# Editing an antibody Fv against a Geobacter STAS domain protein

The target is a STAS domain-containing protein from Geobacter: MPEHADTTARIALSGNWSICCVTDRLSELTTHLGSLLAGREADASTSREICVRDVESIDASGCQLLAVFLRHLRRHGFAPTIVNQPEHVRSSMAMLGFDAELEGTGV

The starting Fv, with VH and VL each numbered sequentially, is: VH: EVQLVESGGGLVQPGGSLRLSCAASGFTSSIFEMHWVRQAPGKGLEWVAYILGNGALTSYADSVKGRFTISADTSKNTAYLQMNSLRAEDTAVYYCAREDLSLLLLIGFAYWGQGTLVTVSS VL: DIQMTQSPSSLSASVGDRVTITCRASQSIFFYTAWYQQKPGKAPKLLIYSASSLQSGVPSRFSGSGSGTDFTLTISSLQPEDFATYYCQQDDSLRRTFGQGTKVEIK

Here is the predicted structure of the unmutated complex.
Amino acid sequence: MPEHADTTARIALSGNWSICCVTDRLSELTTHLGSLLAGREADASTSREICVRDVESIDASGCQLLAVFLRHLRRHGFAPTIVNQPEHVRSSMAMLGFDAELEGTGV
Amino acid sequence: EVQLVESGGGLVQPGGSLRLSCAASGFTSSIFEMHWVRQAPGKGLEWVAYILGNGALTSYADSVKGRFTISADTSKNTAYLQMNSLRAEDTAVYYCAREDLSLLLLIGFAYWGQGTLVTVSS
Amino acid sequence: DIQMTQSPSSLSASVGDRVTITCRASQSIFFYTAWYQQKPGKAPKLLIYSASSLQSGVPSRFSGSGSGTDFTLTISSLQPEDFATYYCQQDDSLRRTFGQGTKVEIK
Repeated sequence: MPEHADTTARIALSGNWSICCVTDRLSELTTHLGSLLAGREADASTSREICVRDVESIDASGCQLLAVFLRHLRRHGFAPTIVNQPEHVRSSMAMLGFDAELEGTGV
Repeated sequence: EVQLVESGGGLVQPGGSLRLSCAASGFTSSIFEMHWVRQAPGKGLEWVAYILGNGALTSYADSVKGRFTISADTSKNTAYLQMNSLRAEDTAVYYCAREDLSLLLLIGFAYWGQGTLVTVSS
Repeated sequence: DIQMTQSPSSLSASVGDRVTITCRASQSIFFYTAWYQQKPGKAPKLLIYSASSLQSGVPSRFSGSGSGTDFTLTISSLQPEDFATYYCQQDDSLRRTFGQGTKVEIK
């Protein structure tokens, strides 16, 4: 049994999420997705908090990347929730038409 | 190099059963997942089923639900499709296909096998 | 399931022509669309993902556009090797669905 199933329920994202840095963020998200899928068991918890408190900046490329990551999680039966949204993240997602990806998030 | 190879196709009578295999090789990811997509002669593509790992998550098209069962042996990098209660409309080339999870933004089927023909006929 | 309605079902064109194929989703799927090329006797080949992103190794004469419900595949200058059938696909859900296909014949 994994000793840290509950401790991996939260994914913290940080740093610059604009076009200049999106390749690094893609690599980080790919690692997170790989870890979650490797640990996926039929009876495991599917809730995952995606904490964006430390996201410093985000543009359209970063929003698309985050949206695709959330989509991958949902397609694989996880229930992601974005938490601790700074105003600039919320404003950017809304302005760029990604509001639906934030719908239903609890804090 | 990445390869997907289907096998197990053939001729079967209506109501019969057949088991397809999809052997994967050359993938560096520790994650195993697979889709089955079929194509009836002269027709388009139809998604059939999906599996993650040894069955942590499965999904089926409504047209095959209850008759087909997807499974996998991840130690052999192989997915299987058990097809029961076969009907004439199940006649198709069956492909296995998968996404490239190392390219998170790529959400289409980047890898396909060459297909195996299943013919359901009296 | 999300229906993908593709048009035309077939077309004939000359080498050098601009070819446009359209696909309509029965509900908004944002940008979660892929396009495939299939030549006789072969498996489909991914051309475009996420509505407009070109798969590695695909010639730049292929392009995709659209979001929401209406999507387009364009071949800017048709080549002899582009004789094939083209399929759109929604990638919004795990249960994928394809358009019925467009057969492109070279005159």

All structures here are computer models, and every effect on binding is predicted by scoring them rather than measured.

## Step 1: VH Leu52Phe, VL Phe30Thr and VL Phe31Trp

VH Leu52 rests against target Leu37 and Arg40, VL Phe30 grazes target Glu101, and VL Phe31 lies on target Gln64 and Val68. What happens when Leu52 and Phe31 grow while Phe30 shrinks?

The variant ranks far worse and is dropped. It has no reliable modelled pose, so crowding by the larger rings is only a guess.

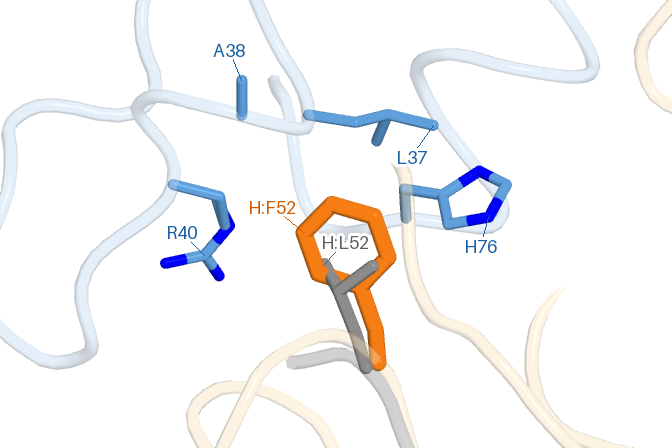
VH Leu52Phe is overlaid on the parent pose near target Leu37, Ala38, Arg40 and His76, with the old side chain gray, the new one orange and target residues blue. Dashes in these pictures mark polar contacts in a single prediction; the text follows the consensus of the predictions, so the two can differ.

## Step 2: VH Tyr50Ile

VH Tyr50, in CDR-H2, hydrogen-bonds to target His76. Can an aliphatic side chain take its place?

Predicted binding is much weaker, and Tyr50 stays. The complex cannot be modelled with confidence. Isoleucine has neither the hydroxyl nor the reach of tyrosine, which suggests that the link to His76, or the ring supporting it, matters.

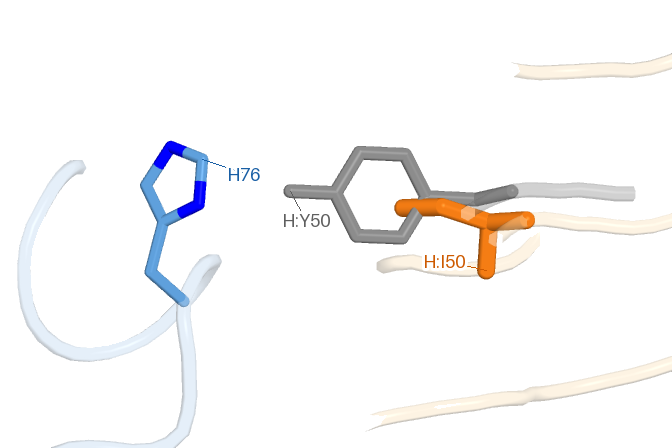
VH Tyr50Ile is shown beside target His76.

## Step 3: VH Leu52Met, Ser102Gly and Leu105Ile, with VL Arg96Lys

VH Leu52 contacts target Leu37 and Arg40, VH Ser102 brushes target Thr30, and VH Leu105 sits on target Val68. VL Arg96 lies near the similarly charged target Arg75. How do these fairly conservative edits fare together?

They are computed to be strongly unfavorable and are discarded. Without a dependable pose, no single edit can be blamed, but chemical similarity is evidently no guarantee.

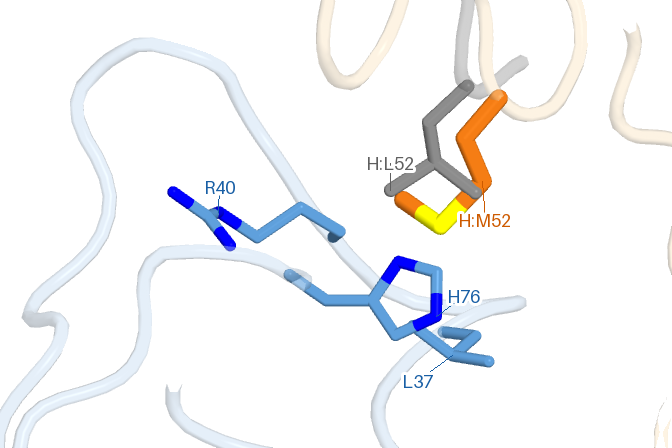
VH Leu52Met appears with target Leu37, Arg40 and His76.

## Step 4: VL Asp92Glu

VL Asp92, in CDR-L3, holds target Arg71 through a salt bridge and a backbone hydrogen bond. Does the length of the acid matter?

The ranking is essentially unchanged, so the parent sequence keeps Asp92. Glutamate retains the salt bridge but loses the backbone bond, suggesting that charge counts for more here than exact geometry.

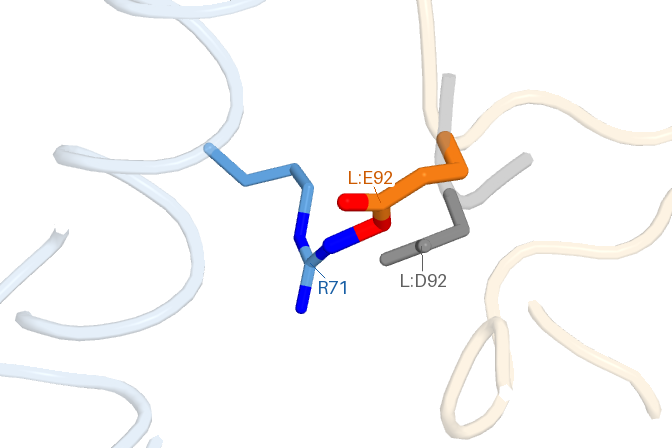
VL Asp92Glu is drawn with target Arg71.

## Step 5: VH Ile31Phe

VH Ile31, in CDR-H1, lies against Gly34, Leu37 and Ala38 on a target helix. What does an aromatic ring do here?

The predicted effect is positive, and Phe31 enters the parent sequence. It touches the same residues. Glycine and alanine leave a shallow stretch of helix surface, which a broad, flat ring probably covers more fully.

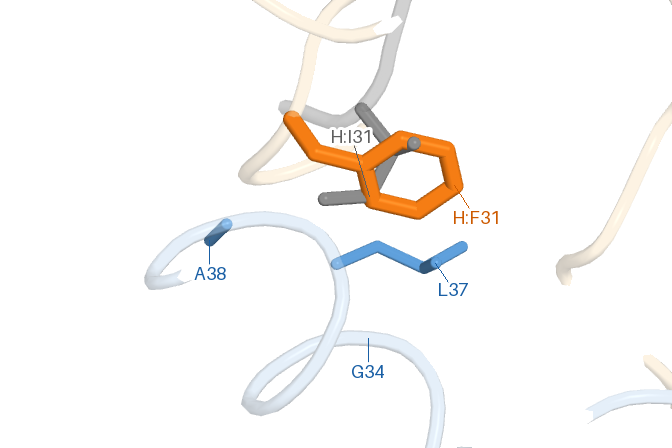
VH Ile31Phe is shown against target Gly34, Leu37 and Ala38.

## Step 6: VH Leu52Ile

VH Leu52 spans target Leu37 and Arg40. Is its isomer an equivalent?

Isoleucine is far inferior by the score and is rejected. It still meets Leu37 but no longer Arg40. Branching closer to the backbone probably spoils the fit, and a site this sensitive to shape could also explain the earlier variants carrying Phe52 or Met52.

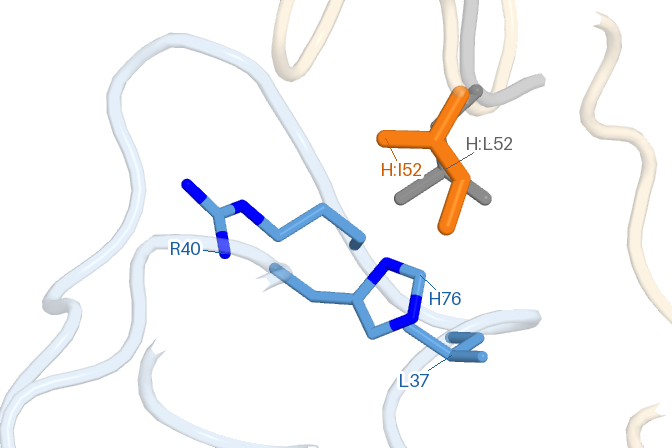
VH Leu52Ile is seen with target Leu37, Arg40 and His76.

## Step 7: VH Gly53Asn, Leu103Asn and Leu104Ile

VH Gly53 has no lasting target contact, and VH Leu103 touches target Leu26. VH Leu104, in CDR-H3, nestles among target Leu26, Leu29, Thr30, Leu33, Phe69 and His72, with a backbone hydrogen bond to His72. What comes of adding two amides and rebranching this leucine?

The variant ranks better and becomes the parent sequence. Asn53 hydrogen-bonds to the backbone of target Leu37, while Asn103 stays against Leu26. Ile104 keeps the old contacts, adds target Leu65 and Val68, and gains a backbone hydrogen bond to Thr30. VH Leu105 also reaches Leu26, though VL Phe30 leaves target Arg71. Fuller packing between the helices and the new hydrogen bonds may both contribute.

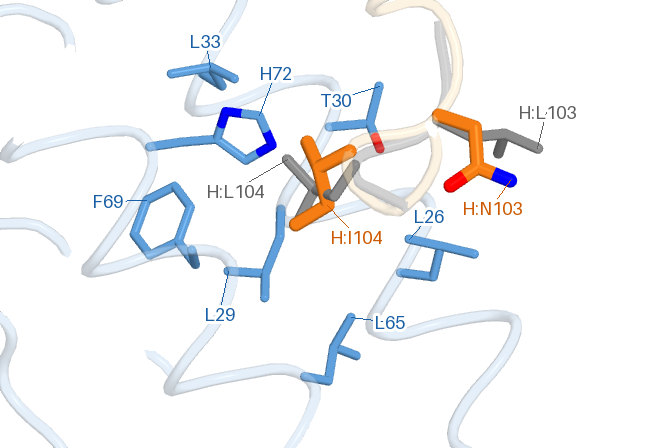
VH Leu104Ile and Leu103Asn are shown among target Leu26, Leu29, Thr30, Leu33, Leu65, Phe69 and His72.

## Step 8: VH Tyr50Pro and Glu99Asp, with VL Tyr32Phe

In the current model, VH Tyr50 only skims target His76, and VH Glu99 forms a salt bridge with target Arg75. VL Tyr32 lies on target Val68 and Arg71 and hydrogen-bonds to the backbone of Ala67. Can all three be trimmed?

Predicted binding is far weaker, and the parent sequence stands. Asp99 keeps the salt bridge, and Phe32 keeps the packing without the hydrogen bond. Pro50 makes no stable contact, and nearby VH Leu52 and Asn53 lose their hold on the target. Proline may distort CDR-H2, though the edits are not separated.

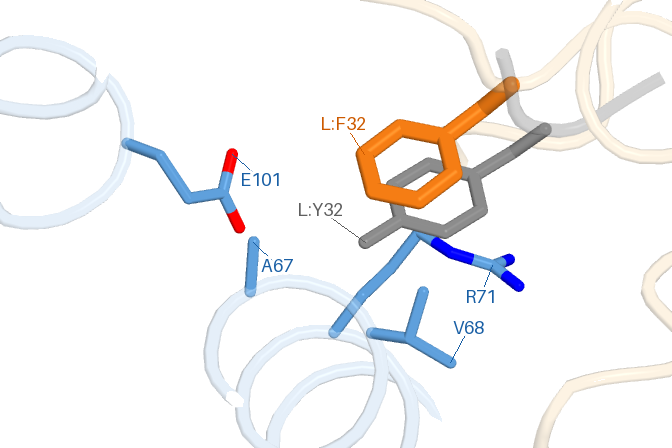
VL Tyr32Phe appears with target Ala67, Val68, Arg71 and Glu101.

## Step 9: VH Ala56Met and Ile107Gly, with VL Tyr32Lys and Arg96Thr

VH Ala56 touches target Arg40 and Glu41, and VH Ile107 grazes target His72 and Arg75. VL Tyr32 contacts target Ala67, Val68 and Arg71, while VL Arg96 sits near Arg75. What follows when a positive charge leaves one position and appears at another amid these changes?

The predicted effect is strongly negative, so none is kept. The binder shifts: Met56 meets target Glu41 and Ala42, Lys32 hydrogen-bonds to His72, and Gly107 and Thr96 make no persistent contact. VH Leu105 gains packing, but VH Glu99 loses its salt bridge and VH Ile104 leaves target Leu29 and Thr30. Those losses probably outweigh any relief of repulsion near Arg75.

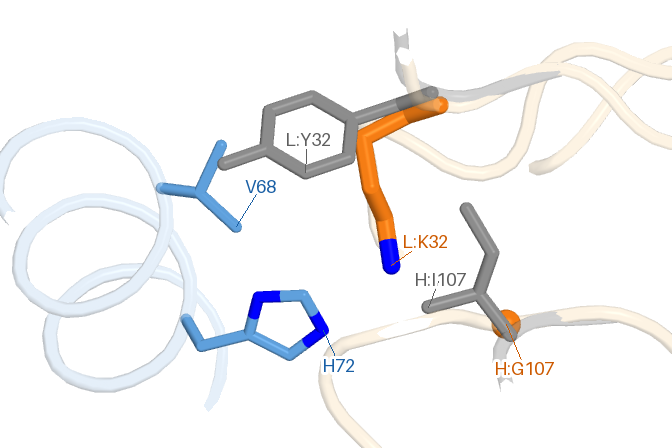
VL Tyr32Lys and VH Ile107Gly are shown near target Val68 and His72, with the old binder overlaid on the new pose.

## Step 10: VH Glu33Trp and Leu105Tyr, with VL Tyr32Trp and Ser93Thr

VH Glu33 hydrogen-bonds to target His76, and VH Leu105 contacts target Leu26, Leu65 and Val68. VL Tyr32 meets target Ala67, Val68 and Arg71, and VL Ser93 brushes Arg75. Is there room for larger side chains at all four?

The variant ranks about level with the parent sequence and is not adopted. Trp33 bonds to and rests on His76, Tyr105 adds a hydrogen bond to target Gln64, and Thr93 changes little. Trp32 reaches target His72 and Arg75 but gives up the Ala67 bond. VH Ala56, Leu57 and Ile104 each shed some packing, so gains and losses may cancel.

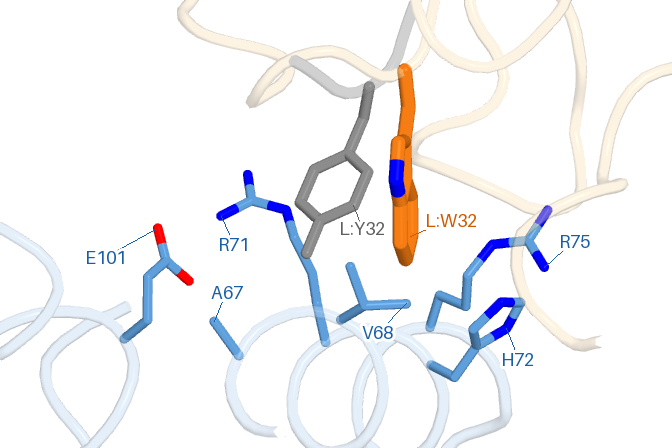
VL Tyr32Trp is drawn with target Ala67, Val68, Arg71, His72, Arg75 and Glu101.

## Step 11: VH Ala56Asp, Leu101Met, Ser102Ala and Ile107Trp

VH Ala56 lies against target Arg40 and Glu41. The CDR-H3 residues make only glancing contact: Leu101 with target Thr30, Leu37, His72 and His76, Ser102 with Thr30, and Ile107 with His72 and Arg75. How does the interface respond?

This variant is superior by the score, and all four edits are carried forward. Trp107 lies across target Val68, Arg71, His72 and Arg75 and hydrogen-bonds to His72, which Met101 now also presses against. Asp56 and Ala102 keep their predecessors' contacts, while VL Asp91 loses a salt bridge to Arg75. An indole suits arginine and histidine neighbors, making Trp107 a plausible contributor, although it is not tested alone.

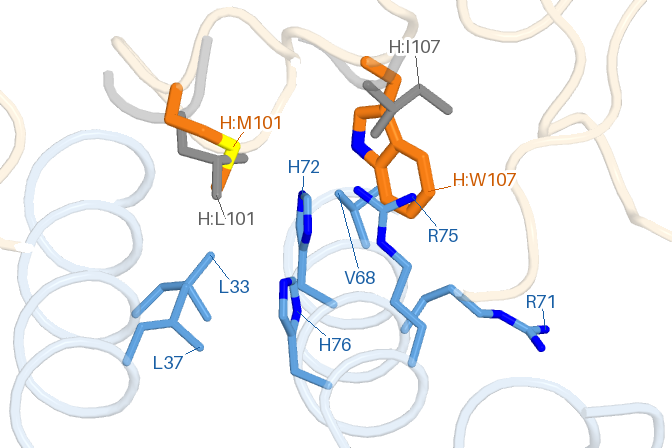
VH Ile107Trp and Leu101Met are shown with target Leu33, Leu37, Val68, Arg71, His72, Arg75 and His76.

## Step 12: VH Leu52Phe and Ile104His, with VL Tyr32Lys

VH Leu52 contacts target Leu37 and Arg40, VH Ile104 fills the groove between target helices, and VL Tyr32 rests on target Arg71. Will these sites accept two rings and a charge?

The combination is computed to be highly unfavorable and is set aside. No trustworthy pose emerges. A polar histidine in a largely nonpolar groove is one suspect, but Phe52 and Lys32 also appear in earlier low-ranking variants.

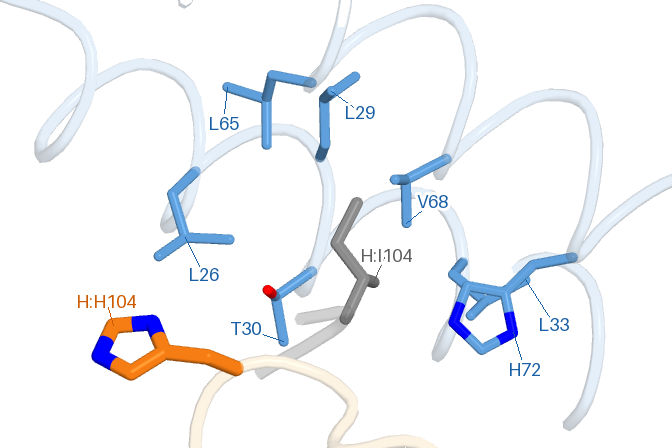
VH Ile104His is overlaid on the parent pose among target Leu26, Leu29, Thr30, Leu33, Leu65, Val68 and His72.

## Step 13: VH Tyr50Leu, with VL Tyr32Val and Asp92Met

VH Tyr50 hydrogen-bonds to target His76. VL Tyr32 and Asp92 both lie against target Arg71, with Asp92 forming a salt bridge. Can nonpolar side chains do these jobs?

The variant ranks much worse, leaving the parent sequence intact. Its pose is too uncertain to read, but the new residues cannot supply that hydrogen bond or salt bridge, which may explain the drop.

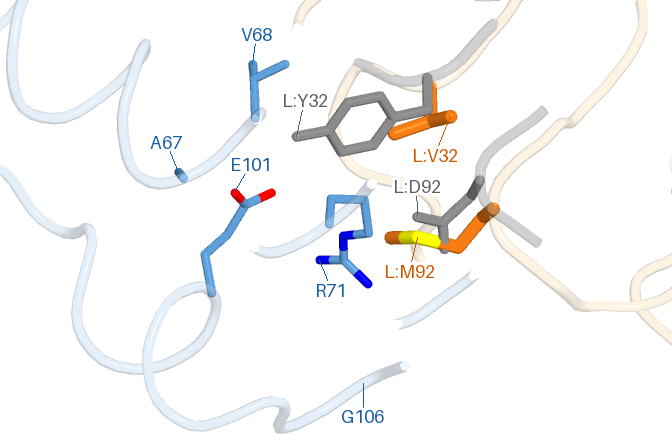
VL Asp92Met and Tyr32Val are overlaid on the parent pose near target Ala67, Val68, Arg71, Glu101 and Gly106.

## Step 14: VH Phe31Leu

VH Phe31 covers target Gly34, Leu37 and Ala38. Would leucine serve as well?

Predicted binding weakens sharply, so Phe31 remains. Leu31 touches only Leu37, and VH Met101 slips off target His72, although VL Asp91 regains its salt bridge to target Arg75. With the ring outranking both isoleucine and leucine, broad coverage seems to matter beyond hydrophobicity.

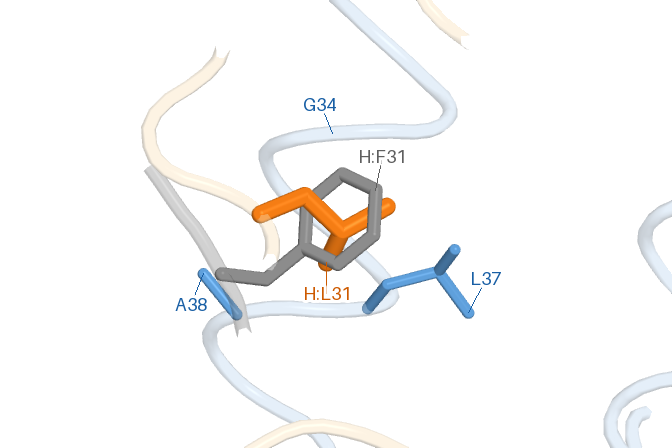
VH Phe31Leu is seen against target Gly34, Leu37 and Ala38.

## Step 15: VH Ala102Ser, Ile104Tyr and Trp107Gln, with VL Phe30Asn

VH Ala102 grazes target Thr30, VH Ile104 occupies the groove, and VH Trp107 spans target Val68, Arg71, His72 and Arg75. VL Phe30 rests on target Glu101. What do more polar replacements bring?

They prove far inferior by the score and are not retained. Tyr104 keeps only target Leu33 and His72 and loses the backbone hydrogen bonds. Gln107 hydrogen-bonds to Arg71 and His72 without the indole's packing, while Ser102 and Asn30 make little or no contact. New polar contacts, including those of VL Asp91, apparently cannot repay the lost packing.

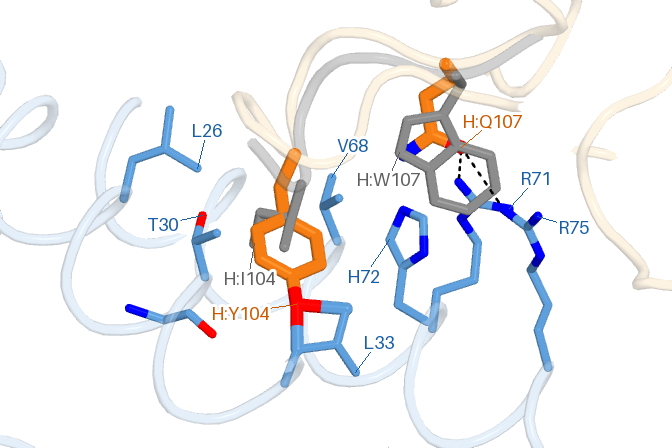
VH Ile104Tyr and Trp107Gln appear with target Leu26, Leu29, Thr30, Leu33, Val68, Arg71, His72 and Arg75.

## The final design

The best design comes from step 11 and ranks far better than the start, with a confidently predicted interface. It carries VH Ile31Phe, Gly53Asn, Ala56Asp, Leu101Met, Ser102Ala, Leu103Asn, Leu104Ile and Ile107Trp, with VL unchanged.

Its sequence is: VH: EVQLVESGGGLVQPGGSLRLSCAASGFTSSFFEMHWVRQAPGKGLEWVAYILNNGDLTSYADSVKGRFTISADTSKNTAYLQMNSLRAEDTAVYYCAREDMANILLWGFAYWGQGTLVTVSS VL: DIQMTQSPSSLSASVGDRVTITCRASQSIFFYTAWYQQKPGKAPKLLIYSASSLQSGVPSRFSGSGSGTDFTLTISSLQPEDFATYYCQQDDSLRRTFGQGTKVEIK

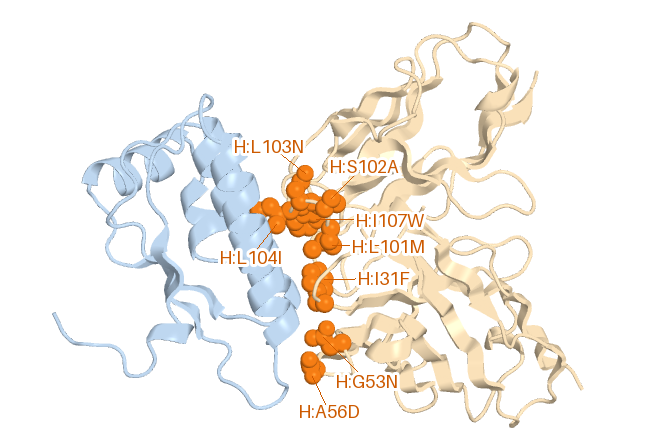
The final complex has the target in pale blue, the binder in pale orange and side chains differing from the start as orange spheres.

## What this target wants from a binder

The predictions favor a branched aliphatic residue at VH 104, set into the groove lined by target Leu26, Leu29, Leu33, Leu65, Val68 and Phe69. Single edits most clearly support phenylalanine at VH 31 over target Gly34 and Ala38, leucine at VH 52 against target Leu37 and Arg40, and tyrosine at VH 50 near target His76.

Around target Arg71, His72 and Arg75, the models favor aromatics at VH 107 and VL 32 and acids at VH 99 and VL 92, with either acid serving at VL 92. VH Asn53 adds a bond to the target backbone. Support for these choices comes mostly from grouped edits and is less certain.

The predictions argue against replacing VH Tyr50 or Leu52, shrinking VH Phe31 and, more tentatively, placing polar rings at VH 104 or removing the ring at VL 32.